# Shaping a minibinder against a phenylacetic acid degradation protein

The target was a phenylacetic acid degradation protein from Bacteroidales: MDYVDFFKKDHFAMDAGIELKEVKPGYAVACVNVIEKHLNAGGVVQGGLLFTLADLAIAAAANAHGLLAFSIQSDIRFLSSGYLNDILTATATEILLHKTVCHYRVEIKNQSDVLIAVCDGICYRKNATNGL

The starting design was a 72-residue minibinder: SEEPDDPNDSENTRAAKQQVAQALDVLQDPGISPARRARAIAGLRLIRERFNPEWKDKLSPENRALLDRYLN

Backbone model:
């Protein structure tokens, strides 16, 4: 099963319009085009969209090792606003890989290389394969 | 590269002005790498493509001059 088929079941992320662009062990890139439904009442990108984008990138990077993995702690910092028509790109990189836990850093940037958010995440690795 | 809030701006104009201001802040970094500079300039061109053009006449004079320098 490739990562597209695996992550299609994340209906929350897929309904938000998030697309995985690249996935390999310890590394992933996800993108979203910002449309009106992604904006909060103040007219800027919802923090929840930014978190969902980062979380999918982490999940992809972690699960690409072949063991089922899921987030147990995440911390996001909102550094600059996202806006309508932004193309937001999350790049997850692996900081540390251990038997039962792994750590990721995600940077979210827009089309002008503006740093929008940074997320740090910790995943638990189950002793169970995921089919990737 | 601040853009003052104007309550008369449409959502299109407000978003475009703020995205331009953000991109100009990246470009004003004196230590910017050539690769990052090229990406930020490409981002400015995308802003021009993706928004109705009414925003350009609503930019502050400072940011309009900067925009013209980077795109010309």
């Amino acid at each position: 099963m490739d990562y597209v088929d695996f992550f299609k079941k994340d209906h929350f992320a897929m309904d938000a319009g998030i697309e995985l662009k690249e996935v390999k062990p310890g590394y992933a890139v996800a993108c979203v085009n910002v449309i009106e439904k992604h904006l909060n009442a103040g007219g800027v990108v919802q923090g929840g969209l930014l978190f969902t984008l980062a979380d999918l990138a982490i999940a992809a990077a972690a699960n690409a090792h072949g063991l089922l993995a899921f987030s147990i702690q995440s911390d996001i910092r909102f550094l600059s606003s996202g806006y309508l028509n932004d193309i937001l790109t999350a790049t997850a990189t692996e900081i540390l890989l251990h038997k039962t836990v792994c750590h990721y850093r995600v940077e979210i940037k827009n089309q002008s290389d503006v740093l929008i958010a940074v997320c740090d995440g910790i995943c638990y690795r189950k002793n169970a394969t995921n089919g990737l | 590269s601040e853009e003052p809030d104007d309550p008369n701006d449409s959502e299109n104009t407000r978003a475009a002005k703020q995205q331009v201001a953000q991109a100009l802040d990246v470009l004003q970094d004196p230590g910017i790498s050539p690769a990052r500079r090229a990406r930020a300039i490409a981002g400015l061109r995308l802003i021009r493509e993706r928004f109705n053009p009414e925003w350009k006449d609503k930019l502050s004079p400072e940011n309009r001059a900067l925009l013209d320098r980077y795109l010309n």

The site consisted mainly of two stretches of target loop and adjoining strand, S80 to I87 and N110 to V114, with a smaller patch around E36 and G42. The binder's first helix lay across target Y83 and V114, while its second ran from target D113 to N85. Every structure and outcome here came from computation, with no binding measured in an experiment.

All mutations were in the binder, and each mutant was built on and compared with the reference, the best design up to that point.

## The two helices over Y83 and D113

We began with A15G, at a first-helix alanine that only brushed target Y83 and L84. The mutant ranked lower. Glycine grazed Y83 alone, and binder R50 lost a backbone hydrogen bond to target N85. Glycine's flexibility may have loosened the helix in this setting.

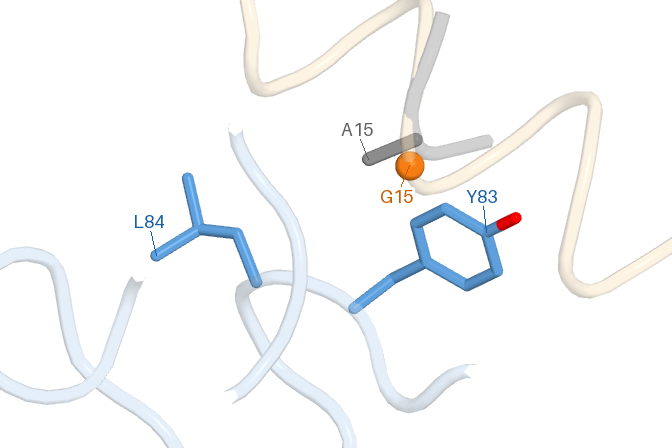
A15G is shown with the old side chain in gray, the new residue in orange, and target Y83 and L84 in blue. These views use one predicted model apiece and draw its polar contacts as dashes; a bond that most other predictions lack is treated as absent in the text.

On the second helix, R39Y replaced an arginine that formed a salt bridge with target D113. It ranked far lower, and no reliable binding pose emerged. A neutral tyrosine presumably could not stand in for the charge pair.

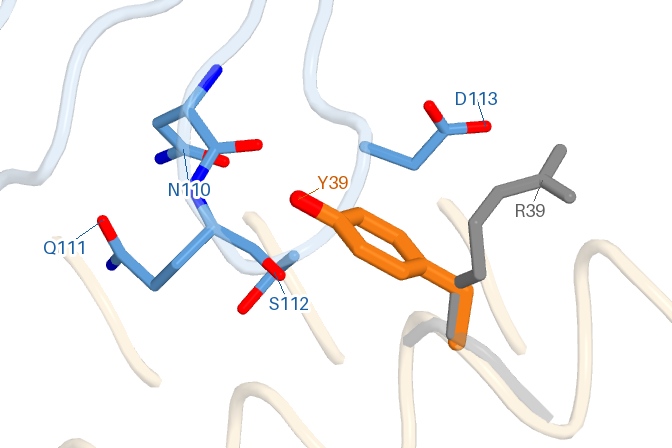
R39Y is overlaid on the reference pose beside target N110 through D113.

E49A removed a glutamate that had no consistent contact with the target. This mutant fell far down the ranking, with its placement uncertain. The interface contacts did not explain why.

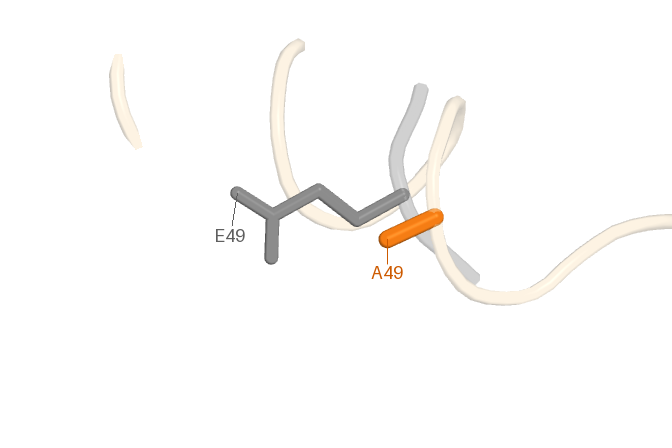
E49A appears with no target residue near enough to draw.

R36Q changed an arginine that held target D113 through packing, a salt bridge and a hydrogen bond to its backbone. The result ranked lower. Glutamine, shorter and uncharged, only skimmed D113, which probably accounted for the drop.

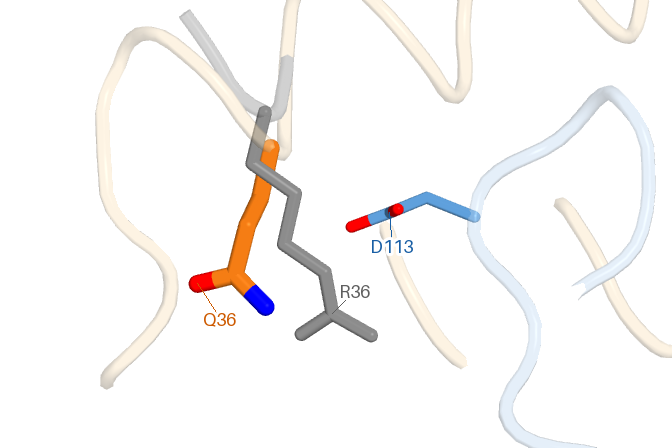
R36Q is seen next to target D113.

## The G42 patch and the Q111 loop

E11V/R14K/A15G/G43A touched both helices. Binder E11 sat near the like charge of target E36, R14 hydrogen-bonded to the backbone of target G42, and A15 brushed target Y83 and L84. The binder's G43 lightly met target Q111 and S112. Together they ranked far lower, leaving no dependable pose. Lysine may have missed arginine's hydrogen bond, but the individual effects could not be separated.

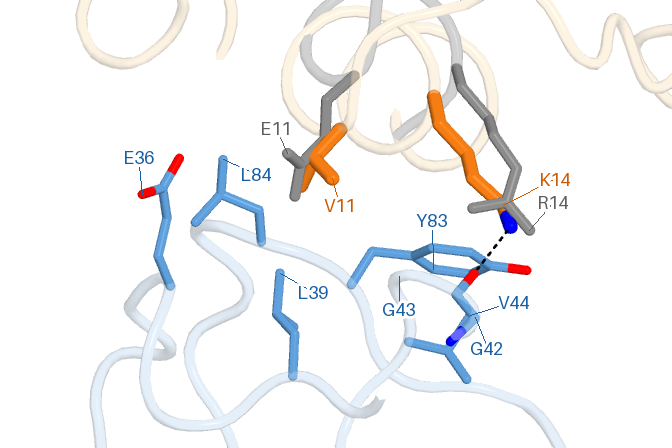
R14K and E11V are drawn with target residues including E36, L39 and G42.

Next came R14K/A23H/L46H/I47V. Besides R14's bond to target G42, it involved L46, packed against target Q111, and the faint contacts of A23 with target S112 and V114 and of I47 with Q111 and S112. The mutant ranked far below the reference and could not be placed with confidence. Polar histidine rings might have fitted poorly at these hydrophobic positions, although neither was tried alone.

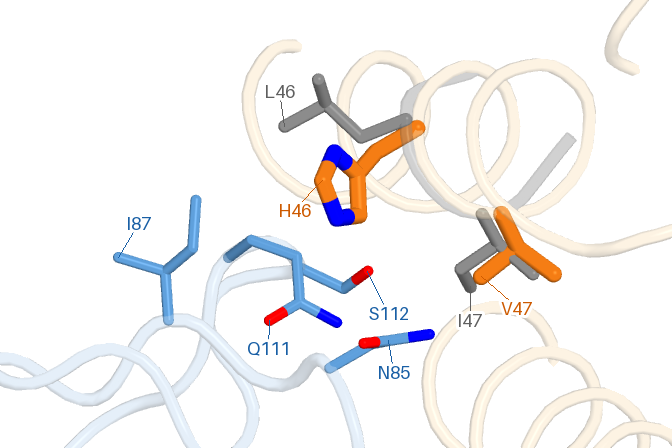
L46H and I47V are superimposed on the reference pose near target N85, I87, Q111 and S112.

## The L84 backbone and both ends of the second helix

F51H lay in the loop after the second helix, where phenylalanine rested on target N85. This mutant ranked higher and became the reference. Histidine kept that packing and added a hydrogen bond to the backbone of target L84, though binder Q19 lost its bond to target Q111. A ring that could both pack and hydrogen-bond apparently suited this accessible piece of backbone.

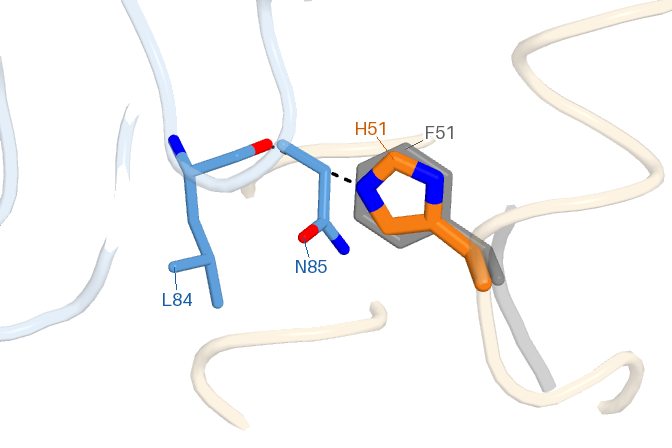
F51H is shown beside target L84 and N85.

At the helix's other end, R36L exchanged the arginine gripping target D113 for leucine. It ranked far lower, without a trustworthy pose. Like glutamine, leucine lacked the charge, and its side chain could not hydrogen-bond either, which may explain the steeper fall.

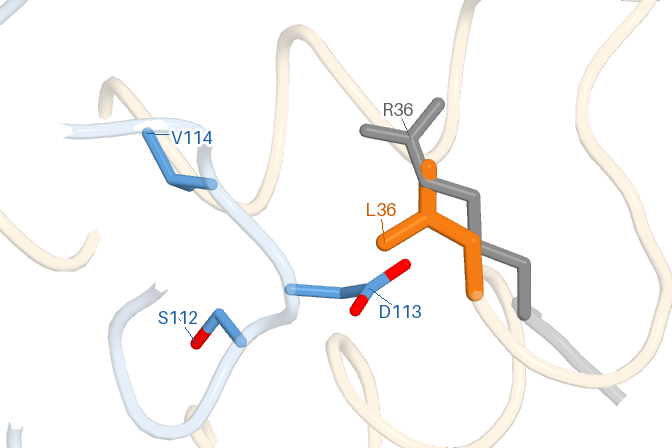
R36L is laid onto the reference pose by target S112, D113 and V114.

In V26A/A40T/I47T/R50F, the original V26 packed on target V114, A40 grazed target S112, and I47 grazed Q111 and S112. Binder R50 made backbone-mediated hydrogen bonds with target N85 and lay against N85 and I87. The combination ranked far lower, and its pose was unresolved. Losing arginine's polar group and valine's bulk were both plausible causes.

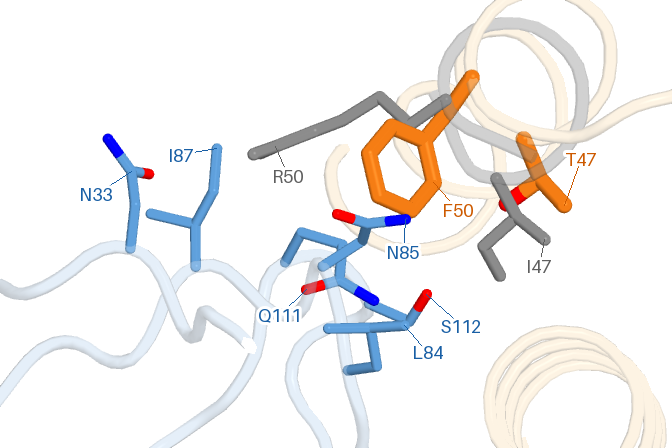
R50F and I47T are overlaid on the reference pose with target residues including N85, I87 and Q111.

## The Y83 face and its polar neighbours

A15Y/Q18E/R39K/A40P altered A15 and Q18, both now packed on target Y83, along with R39's salt bridge to target D113 and A40's slight contact with target S112. Its rank was far lower, and no convincing complex formed in the prediction. Proline could have disrupted the second helix, or tyrosine crowded Y83, among other possibilities.

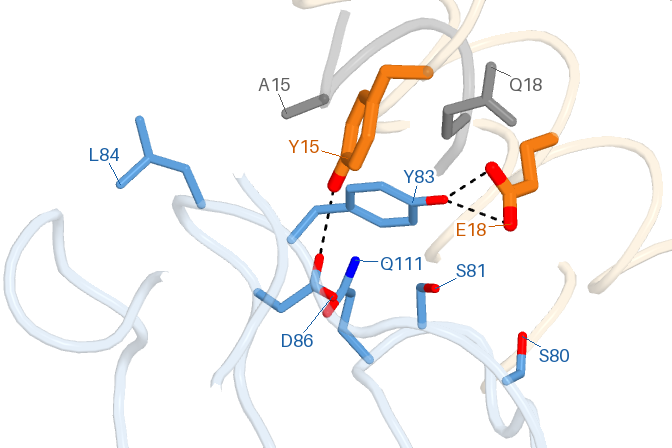
A15Y and Q18E appear with target residues including S81, Y83 and L84.

H51L replaced the histidine that bonded to the backbone of target L84 and leaned on N85. Leucine ranked far lower and gave no settled pose. Since phenylalanine had supported a pose without that hydrogen bond, the flat ring probably mattered too.

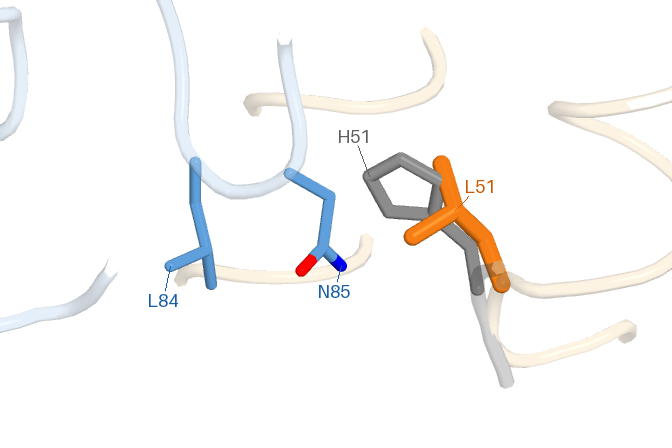
H51L is superimposed on the reference pose next to target L84 and N85.

A15L/Q19Y/Q22Y/V26Y enlarged a row of first-helix side chains. A15, Q19 and Q22 all packed on target Y83, and Q22 and V26 on target V114. Q19 also hydrogen-bonded to target L84 and D86, and Q22 to target S80 and S81. This mutant ranked far lower, with no reliable placement. The added bulk likely overfilled the interface while removing the glutamines' bonds.

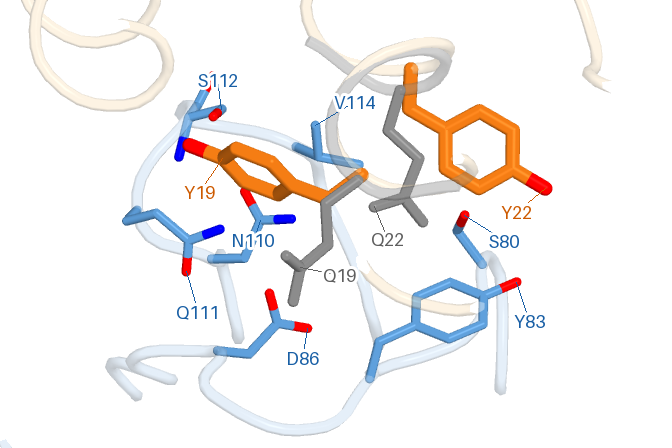
Q22Y and Q19Y are laid onto the reference pose among target residues including Y83, D86 and V114.

R39E reversed the charge of an arginine paired with target D113. The ranking dropped sharply, and the pose became uncertain. Repulsion was a likely contributor, though the tyrosine mutant suggested that losing the positive charge was costly in itself.

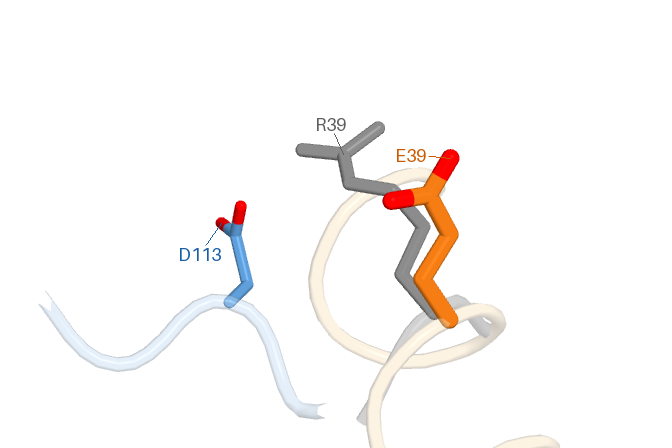
R39E is overlaid on the reference pose opposite target D113.

## The rim, from E36 to S112

Then came E11L/A15G/A40V/L46Q. In the reference, E11 just reached target L39 and G43, A15 packed on target Y83, A40 skimmed target S112, and L46 rested on target Q111. The mutant ranked higher, and all four mutations joined F51H in the new reference.

Binder L11 now packed against target E36 and L39, V40 packed on target S112, and Q46 kept the contact with Q111, while G15 only brushed Y83 and L84. Binder Q19 traded its hydrogen bond to target D86 for one to Q111, and Q22 stopped packing on Y83. Better hydrophobic packing at positions 11 and 40 may have helped, but no mutant isolated either. Notice that A15G had ranked lower alone, so it may simply have been carried by its companions.

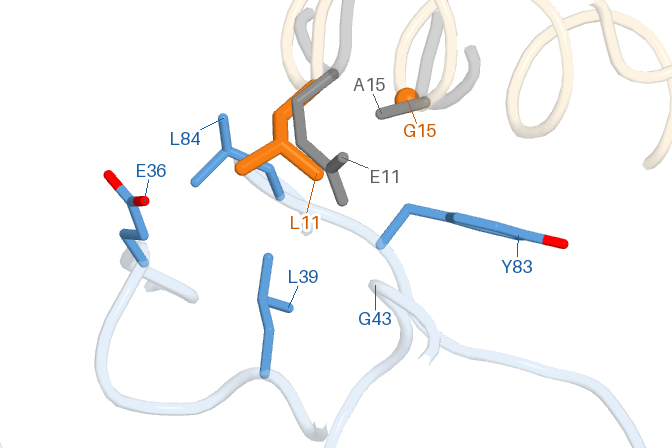
E11L and A15G are shown with target E36, L39, G43, Y83 and L84.

## Around N85 and V114

N12E put a negative charge where asparagine lightly touched target L84 and N85. It ranked lower. Glutamate made similarly faint contacts, but others shifted. Binder Q19 switched its hydrogen bond from target Q111 back to D86, Q22 packed on Y83 in place of Q19, and R50 lost a backbone bond to target N85. The cost therefore seemed indirect.

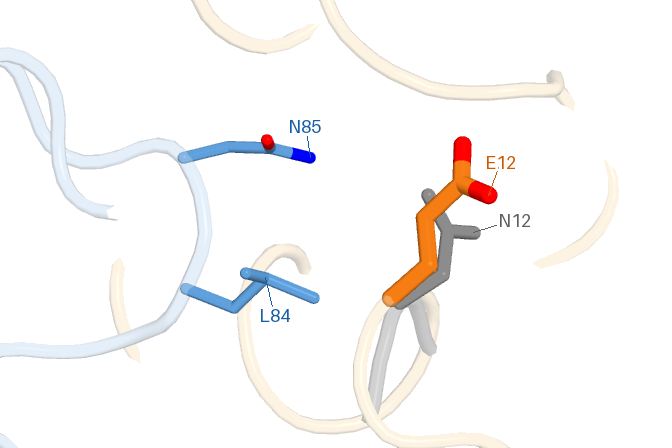
N12E is drawn beside target L84 and N85.

L11N/Q22F/R36N/H51Q spanned the interface. L11 packed on target E36 and L39, Q22 bonded to the backbone of target S81 and touched V114, R36 held target D113, and H51 engaged target L84 and N85. This set ranked far below the reference and yielded no credible pose, perhaps because several anchors were disturbed at once.

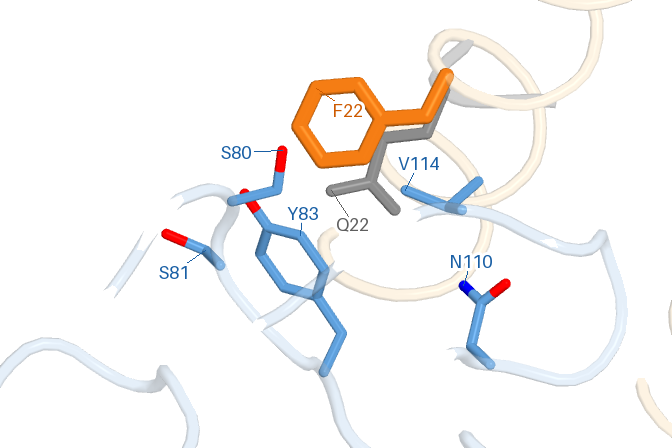
Q22F is superimposed on the reference pose near target residues including S81, Y83 and V114.

Q22N/A23I/I47M/R50K kept each residue's broad chemical class. It involved Q22's contacts with target S81 and V114, R50's with target N85 and I87, and the glancing contacts of A23 and I47 around target S112. The mutant ranked far lower, with its position on the target unclear. Similar chemistry was apparently insufficient when length and shape changed, though no single mutation could be blamed.

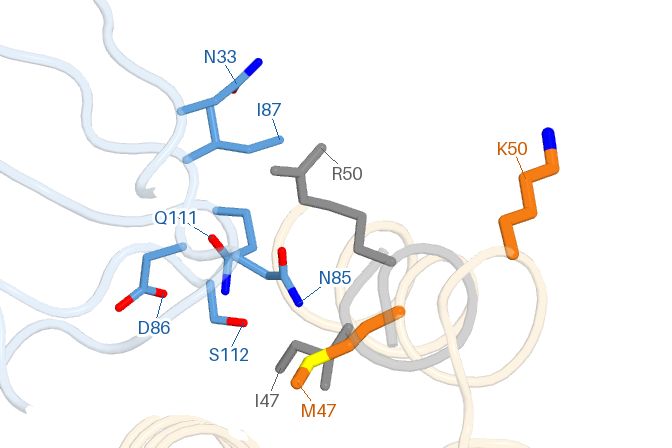
R50K and I47M are laid onto the reference pose with target residues including N85, I87 and S112.

## The whole interface

The best design carried E11L/A15G/A40V/L46Q/F51H. It ranked far higher than the start, and its interface was predicted with confidence.

Its sequence was: SEEPDDPNDSLNTRGAKQQVAQALDVLQDPGISPARRARVIAGLRQIRERHNPEWKDKLSPENRALLDRYLN

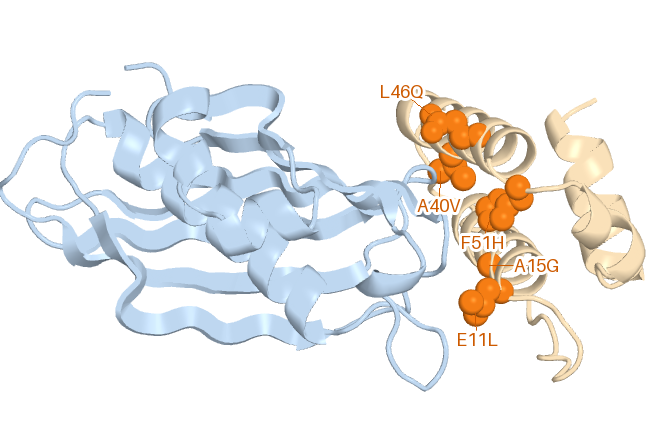
The final complex is shown with the target in pale blue, the binder in pale orange, and side chains that differ from the start as orange spheres.

So what did this target want? The predictions favored arginines at binder positions 36 and 39 facing target D113, and a hydrogen-bonding ring, histidine, at 51 beside target L84 and N85. The favored design also reached the target's backbone with long polar side chains, from binder R14 to G42, Q19 to L84, Q22 to S81 and R50 to N85. Binder Q18 and Q19 covered target Y83, and Q46 rested on target Q111. Modest hydrophobic residues at 11, 26 and 40 completed the packing, although support for positions other than 36, 39 and 51 came from contacts and combined mutations.

The predictions disfavored neutral or acidic replacements opposite target D113, leucine at binder position 51, and a row of bulky residues along the first helix. They also favored leaving binder N12 and E49 alone, despite how little either touched the target.